Researcher: The target is a DUF35 domain-containing protein from Actinomycetaceae, possibly just one domain of it. The binder is a nanobody, numbered sequentially along its chain.

Target sequence: MAPCAGEVVSVDEVAVFRPHPDKPEPSYVWTGFRIVDGVMTATVVGGYDATEYPDGYVNAVDVTVGETLELPHAGRATLLDVMPASAPGAHGTVTFCWEPSPELLSTPSA

Starting nanobody: EVQLVESGGGVVQPGGSLRLSCVASRIIVSRAAMAWYRQTPGNQRDWLATIFPRGYTSYADSVKGRFTVSRDNAKNTVYLQMNSLRPEDTALYYCRDIFYDYWGQGTLVTVSS

Folding the sequences together gives this model.
């Protein structure tokens, strides 16, 4: 597997991933961690408020390990690993390569 | 200030049903990721279910098929419908705005024979 050109990020299920250090948006949640027939999949939900960027919200997009999801106005996420919860009450984890777009870092705060 | 107020808890027999409500103020639930958690004494809060701004729902494996999260945008209220209740569902139930980390005070559910 090629090295990550960006930052390797790990998040627990339903923890908020907020890629801009100074802004409350965009915000994403990874959820639905599962391995079905050997395929590791997670679901991404979130982004920008629809009134500011109508195409800036991703509504429950499924991603498998090895796939890259374009997050409008924010960057690219390539799913690297999915670890579903190992016990009741535990949290699953995903790991992805995050490549922020220049647009993310240059967009002024609202 | 943001407030989340849970209600609808009570005592119910095993196999029964309850619907919990979470009324929000100073946030718009249709633009929030609203979640339900529960807690038993001596344990951390366990995530149960989330409803996201555009209606996507996600559930912990332990409650899939028995619990349903929903909302009424006109009442700014999130619901947790709990069916086929079991004694192990006895807990204090909380709602949470995940993106901004606001919590309610909780409502107690007791499932006893």
């Amino acid at each position: 597997m090629a090295p990550c050109a960006g930052e390797v990020v790990s998040v627990d299920e339903v923890a908020v991933f907020r890629p801009h250090p100074d802004k409350p948006e965009p915000s994403y949640v990874w959820t639905g961690f599962r391995i079905v027939d050997g395929v590791m999949t997670a679901t991404v939900v979130g982004g920008y408020d629809a009134t500011e960027y109508p195409d800036g919200y991703v509504n429950a997009v499924d991603v498998t390990v090895g796939e890259t999801l374009e997050l409008p106005h924010a960057g690219r996420a390539t799913l690297l690993d999915v670890m579903p919860a190992s016990a009741p009450g535990a949290h699953g984890t995903v790991t992805f390569c995050w490549e922020p777009s220049p647009e993310l870092l240059s967009t002024p705060s609202a | 200030e943001v407030q989340l107020v849970e209600s609808g808890g009570g005592v119910v027999q095993p196999g029964g049903s309850l619907r919990l409500s979470c009324v929000a103020s100073r946030i718009i639930v249709s633009r929030a990721a609203m979640a339900w958690y529960r807690q038993t004494p001596g344990n951390q809060r366990d995530w149960l279910a989330t409803i996201f701004p555009r209606g996507y729902t996600s559930y912990a494996d332990s409650v899939k098929g028995r619990f349903t999260v929903s909302r009424d945008n006109a009442k700014n209220t999130v619901y947790l419908q709990m069916n086929s209740l079991r004694p192990e569902d006895t807990a204090l139930y909380y709602c949470r705005d995940i993106f901004y980390d606001y919590w309610g005070q909780g409502t107690l559910v007791t499932v006893s024979s």

What is the site like?

Modeller: It combines strand residues, including the target's Val29, Thr31, Thr43 and Val45, with loop residues such as Val14, Val16, Tyr57 and Asn59. The nanobody meets it mainly through CDR2 and CDR3, plus framework Trp47. All structures and binding effects here are predictions, and none of these binders has been made or tested.

Researcher: The best design so far serves as the template for each mutant. Take Phe99Ile, in CDR3. The phenylalanine lies against the target's Val16, Ser27 and Val29, and its backbone hydrogen-bonds to Arg18.

Modeller: Predicted affinity is lower, and the mutant has no reliable pose. Isoleucine is also hydrophobic, but its short, branched shape probably cannot cover the same surface as a flat ring.

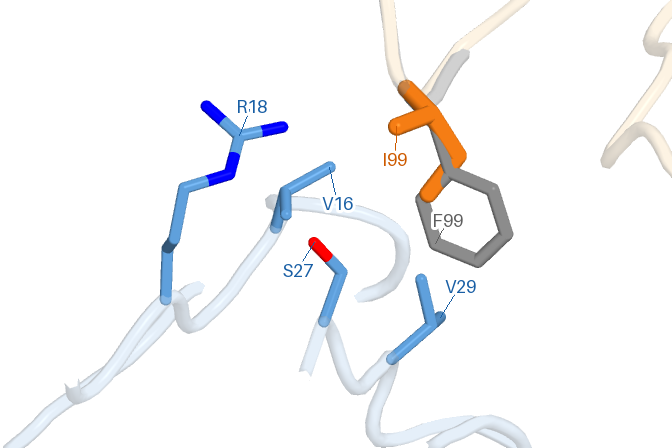
Phe99Ile, overlaid on the template's pose near Val16, Arg18, Ser27 and Val29, with the old side chain gray, the new one orange and target residues blue. The close-ups each come from a single predicted structure, whose polar contacts are dashed; some don't hold up in repeat predictions, and the text doesn't count them.

Researcher: What about Arg31Asn in CDR1 with Tyr100Arg in CDR3? The arginine only grazes the target's Asp49 and Thr51, and the tyrosine just brushes its Pro24.

Modeller: This pair gives much higher predicted affinity and becomes the template. Neither new residue makes a consistent target contact in this model, so the contacts don't explain the gain, and neither change can be credited alone.

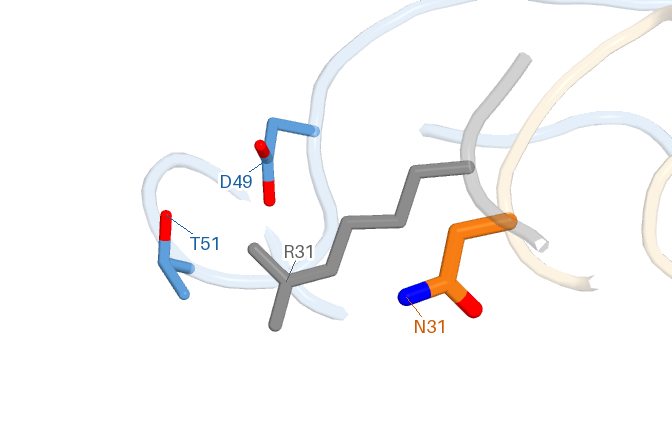
Arg31Asn beside the target's Asp49 and Thr51.

Researcher: Next is Pro53Lys in CDR2 with Ile98Met in CDR3. The proline rests on the target's Tyr57, while the isoleucine lightly touches Val14, Val16 and Val29.

Modeller: Predicted affinity is far lower, with no dependable placement. Losing proline may loosen CDR2, and methionine is more flexible than isoleucine. Either could be responsible.

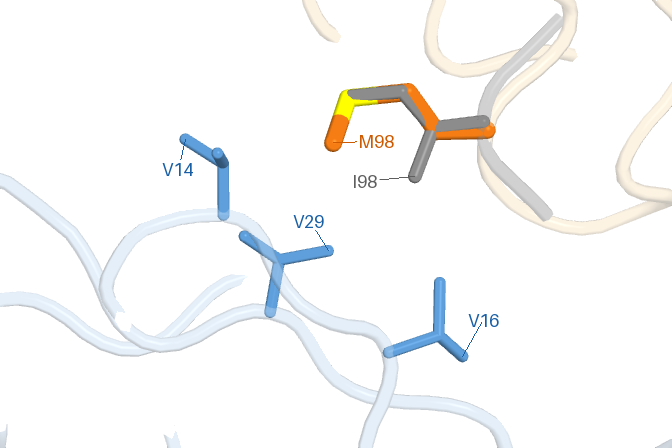
Ile98Met near the target's Val14, Val16 and Val29.

Researcher: And Tyr56Ser? That CDR2 tyrosine covers the target's Thr43, Val45 and Ala60.

Modeller: The predicted affinity is much lower, and the binding position becomes uncertain. Serine keeps a hydroxyl but loses the ring, which likely leaves those small target side chains uncovered.

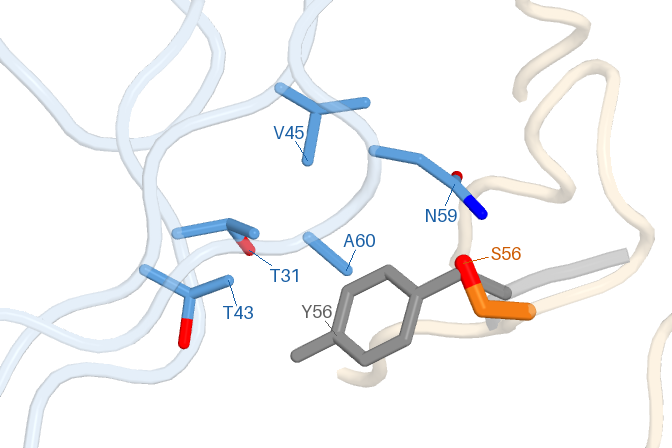
Tyr56Ser, overlaid on the template's pose near the target's Thr43, Val45 and Ala60.

Researcher: What does Tyr56Phe do at the same patch?

Modeller: Predicted affinity is about unchanged, so the template stays. Phenylalanine keeps the contacts with Thr43, Val45 and Ala60. Together with the serine result, this suggests that the ring matters and the hydroxyl is dispensable.

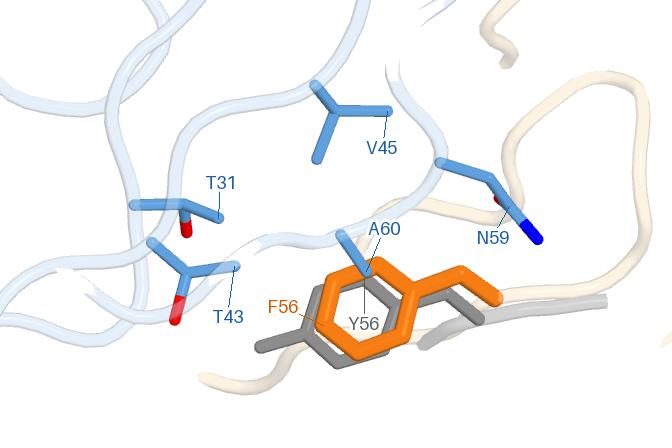
Tyr56Phe with the target's Thr43, Val45 and Ala60.

Researcher: Also in CDR2, Ser58 sits against the target's Thr31 and hydrogen-bonds to it. How does Ser58Asn fare?

Modeller: It has far lower predicted affinity and no convincing pose. Asparagine can form hydrogen bonds too, but its longer amide may not fit where a small hydroxyl meets the threonine.

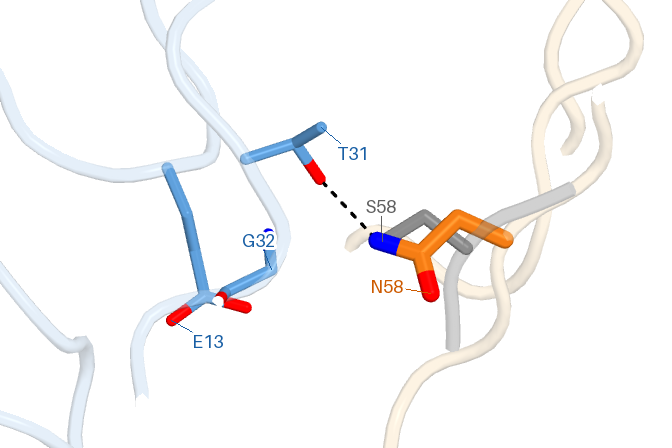
Ser58Asn near the target's Glu13, Thr31 and Gly32.

Researcher: Consider Arg54Pro with Phe99Tyr. The CDR2 arginine leans on the target's Asn59. In this template Phe99 reaches Tyr28 as well as its earlier partners.

Modeller: For that mutant, predicted affinity is much lower and the complex is poorly defined. Proline could distort CDR2, especially directly after Pro53, or the added hydroxyl at 99 could be hard to accommodate.

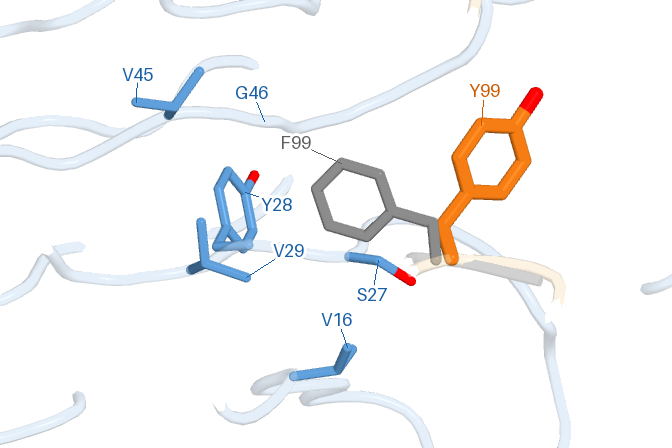
Phe99Tyr, overlaid on the template's pose near the target's Val16, Ser27, Tyr28 and Val29.

Researcher: Suppose Phe99Tyr comes with Arg54Leu instead, replacing the same contact with Asn59.

Modeller: Again predicted affinity is far lower, without a trustworthy pose. Leucine imposes none of proline's backbone restrictions, so suspicion shifts toward the shared Tyr99, although both mutants also lose the arginine.

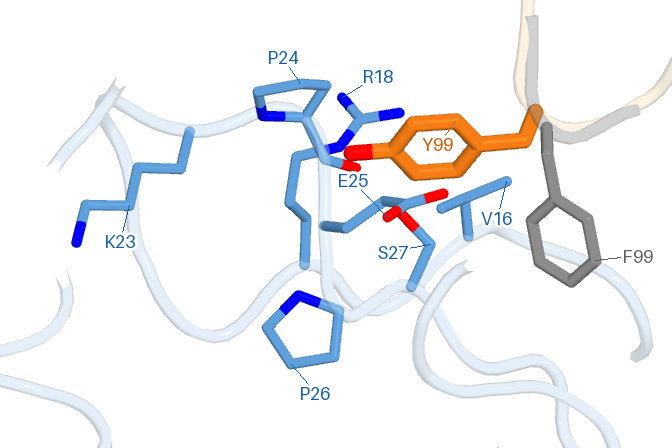
Phe99Tyr, overlaid on the template's pose near the target's Val16, Arg18, Pro24 and Ser27.

Researcher: What about Arg54Asn and Phe99Leu, at those same two contact points?

Modeller: Much lower predicted affinity results, and no placement is reliable. Leucine lacks a ring, as isoleucine did at 99, which may be the trouble. The shorter side chain at 54 could also contribute.

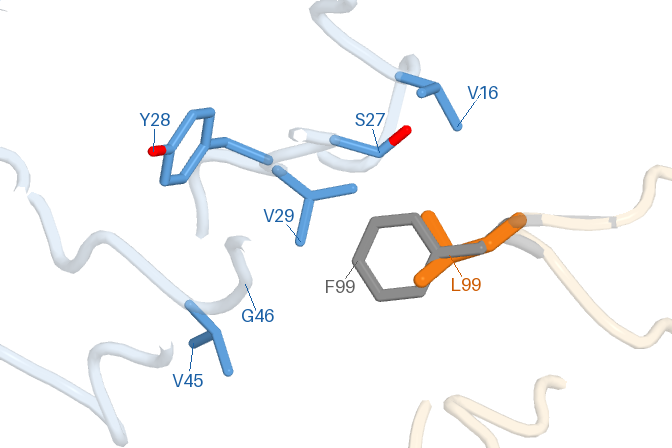
Phe99Leu, overlaid on the template's pose near the target's Val16, Ser27, Tyr28 and Val29.

Researcher: Now Phe52Ile with Pro53Ser. Phe52, in CDR2, lies across the target's Val29 and Val45, and the proline meets Tyr57.

Modeller: The prediction is for far lower affinity, with the pose in doubt. The pair removes both a broad hydrophobic face and a backbone constraint, and their effects can't be separated.

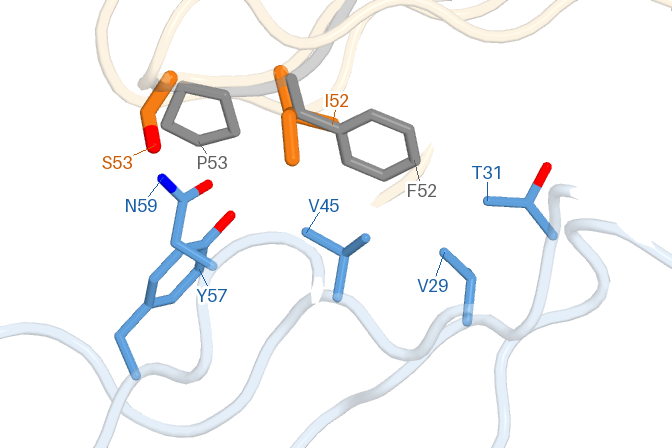
Phe52Ile and Pro53Ser, overlaid on the template's pose near the target's Val29, Val45 and Tyr57.

Researcher: And Phe52Leu with Pro53Ala, facing the same valines and tyrosine?

Modeller: Predicted affinity is much lower here too, with no settled pose. Both replacements are nonpolar, so hydrophobicity alone seems insufficient. The shape of one or both original rings probably matters.

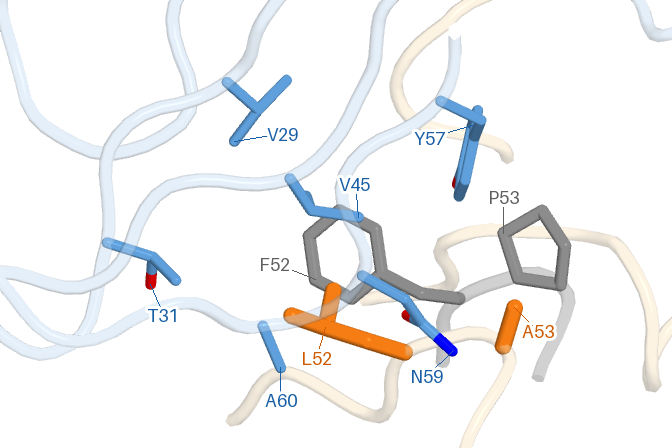
Phe52Leu and Pro53Ala near the target's Val29, Val45 and Tyr57.

Researcher: Take Tyr56Asp with Phe99Leu. The old residues cover the target's Thr43, Val45 and Ala60 on one side, and Val16, Ser27, Tyr28 and Val29 on the other.

Modeller: This mutant's predicted affinity is far lower, and its position is unresolved. Two aromatic contacts go at once, and aspartate would put a charge against a largely nonpolar patch, where shedding its water is likely costly.

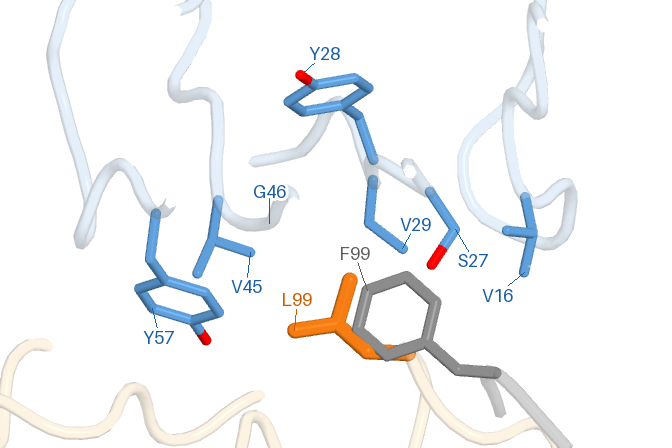
Phe99Leu near the target's Val16, Ser27, Tyr28 and Val29.

Researcher: How about Tyr56Phe with Ile98Pro? The tyrosine has those same partners, and the isoleucine skims the target's Val14, Val16 and Val29.

Modeller: Predicted affinity is much lower, and no credible pose emerges. Tyr56Phe alone was neutral, which points to Ile98Pro. Proline removes a backbone NH and may bend CDR3 right beside Phe99.

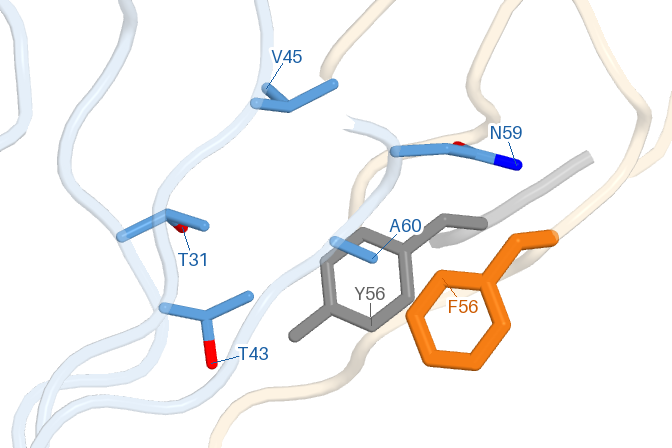
Tyr56Phe near the target's Thr43, Val45 and Ala60.

Researcher: What if Tyr56Phe, over that same patch, is paired with Arg54Tyr, where the arginine touches the target's Asn59?

Modeller: Predicted affinity is higher, and this becomes the template. Tyr54 contacts the target's Tyr57 as well as Asn59, Phe56 keeps the old partners, and Phe99 now reaches Gly46. Since Tyr56Phe alone made little difference, the gain likely comes from the new ring at 54 covering more of the target loop.

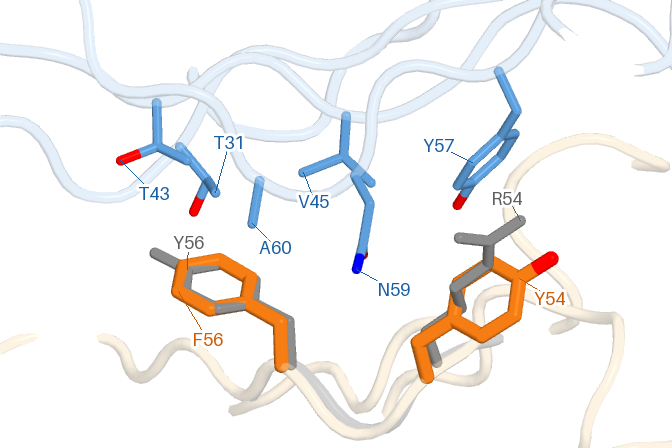
Arg54Tyr and Tyr56Phe with the target's Thr43, Val45, Tyr57, Asn59 and Ala60.

Researcher: Next come Ser58Val and Phe99Leu. The serine hydrogen-bonds to the target's Thr31, and the phenylalanine spans Val16, Ser27, Tyr28, Val29 and Gly46.

Modeller: Together they give far lower predicted affinity and an uncertain pose. Valine's side chain cannot make serine's hydrogen bond, and leucine again removes the ring at 99. Either loss might suffice.

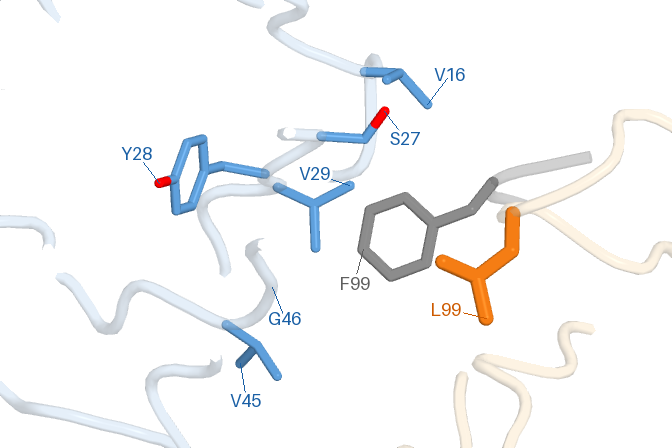
Phe99Leu, overlaid on the template's pose near the target's Val16, Tyr28, Val29 and Gly46.

Researcher: And Thr50Ser? This CDR2 threonine makes only glancing contact with the target's Val14.

Modeller: The mutant has higher predicted affinity and is carried forward as the template. Ser50 still only grazes Val14, but other contacts shift. Ile98 settles against Val14, Phe56 trades Val45 for Thr31, and Phe99 loses its backbone hydrogen bond to Arg18. Removing a methyl group may let the surfaces seat differently.

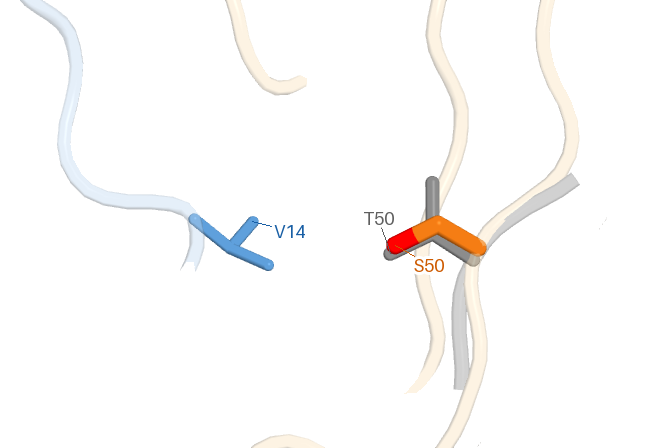
Thr50Ser beside the target's Val14.

Researcher: What about Tyr54Asn with Phe56Trp? In this template Tyr54 lies against the target's Ala50, Tyr57 and Asn59, and hydrogen-bonds to the Ala50 backbone. Phe56 covers Thr31, Thr43 and Ala60.

Modeller: Predicted affinity is much lower, with no firm placement. Asparagine probably lacks tyrosine's reach, and tryptophan may be too bulky at 56, though neither change is isolated.

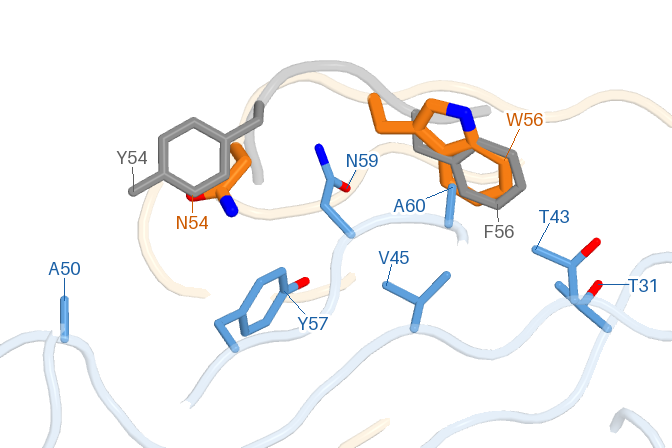
Tyr54Asn and Phe56Trp near the target's Thr31, Thr43, Ala50, Tyr57 and Asn59.

Researcher: Consider Pro53His with Ile98Met. The proline now touches the target's Ala50 and Tyr57, and the isoleucine rests on Val14.

Modeller: Far lower affinity is predicted. His53 contacts and hydrogen-bonds to Tyr57 but loses Ala50, Met98 keeps Val14, and Phe56 regains Val45. Meanwhile the binder's Asn31 loses the hydrogen bonds it makes in this template to the target's Asp49 and Thr51. The new bond apparently doesn't compensate for those losses, whichever change causes them.

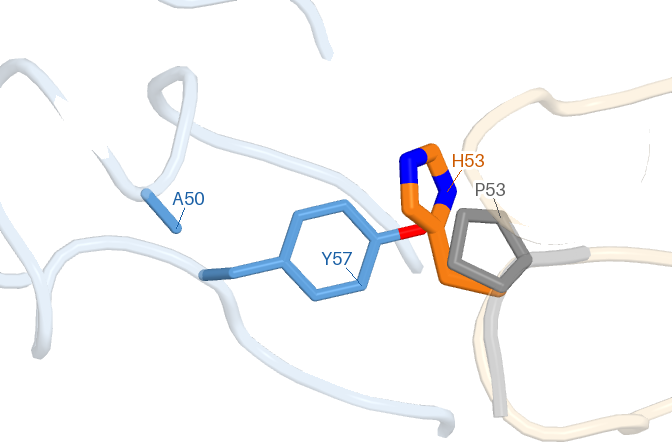
Pro53His beside the target's Ala50 and Tyr57.

Researcher: And Tyr54Phe with Phe56Ile? The tyrosine has its Ala50 backbone bond and its contacts along that target loop, while the phenylalanine covers Thr31, Thr43 and Ala60.

Modeller: Predicted affinity is much lower, and the pose is unreliable. Position 54 loses its hydroxyl and 56 its ring. The latter echoes Tyr56Ser, so this doesn't establish that the hydroxyl at 54 is essential.

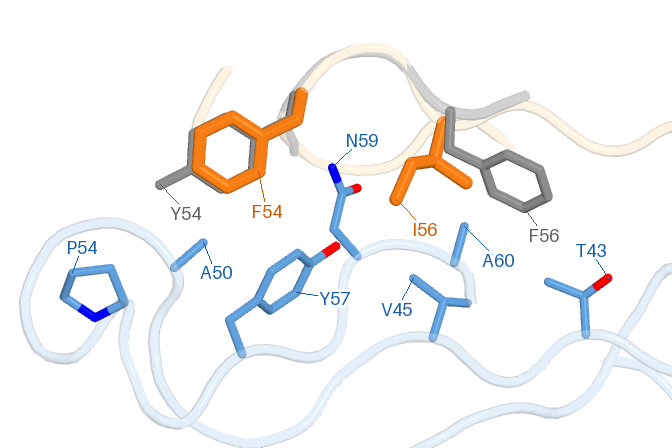
Tyr54Phe and Phe56Ile, overlaid on the template's pose near the target's Thr43, Ala50, Tyr57 and Ala60.

Researcher: Which design is best overall?

Modeller: The one carrying Arg31Asn, Thr50Ser, Arg54Tyr, Tyr56Phe and Tyr100Arg. Its predicted affinity is far higher than the starting nanobody's, and its interface is modelled with confidence.

Final nanobody: EVQLVESGGGVVQPGGSLRLSCVASRIIVSNAAMAWYRQTPGNQRDWLASIFPYGFTSYADSVKGRFTVSRDNAKNTVYLQMNSLRPEDTALYYCRDIFRDYWGQGTLVTVSS

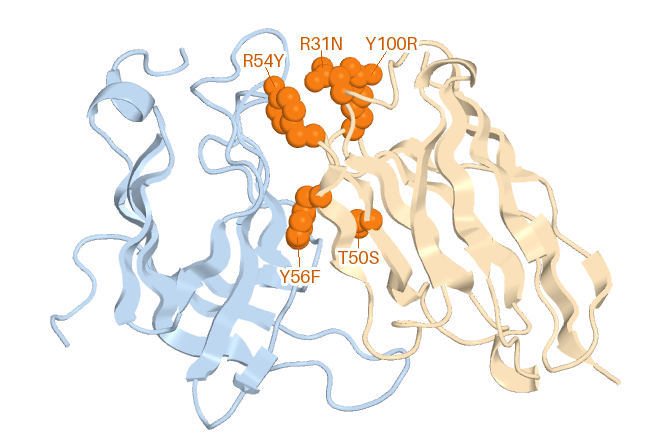
The final complex, with the target pale blue, the binder pale orange and side chains that differ from the start as orange spheres.

Researcher: So what does this target want from a binder?

Modeller: The predictions favor aromatic rings over its small, largely nonpolar side chains. The binder's Phe99 spans Val16, Ser27, Tyr28, Val29 and Gly46, and Phe52 covers Val29 and Val45. Phenylalanine or tyrosine at 56 covers Thr43 and Ala60, while Tyr54 and Pro53 meet Ala50 and Tyr57. Ile98 and Trp47, the latter never varied, contact Val14.

They also favor compact polar residues on the binder: Ser58 bonding to the target's Thr31, Asn31 bonding to Asp49 and Thr51, and serine over threonine at 50. Asn31 arrived together with Arg100, so its own contribution is uncertain.

The clearest things to avoid are losing the ring at 56 or 99, enlarging Ser58, and putting proline at 98. Replacing Phe52 or Pro53, or using tyrosine at 99 or tryptophan at 56, also looks unfavorable, though that evidence comes only from paired changes.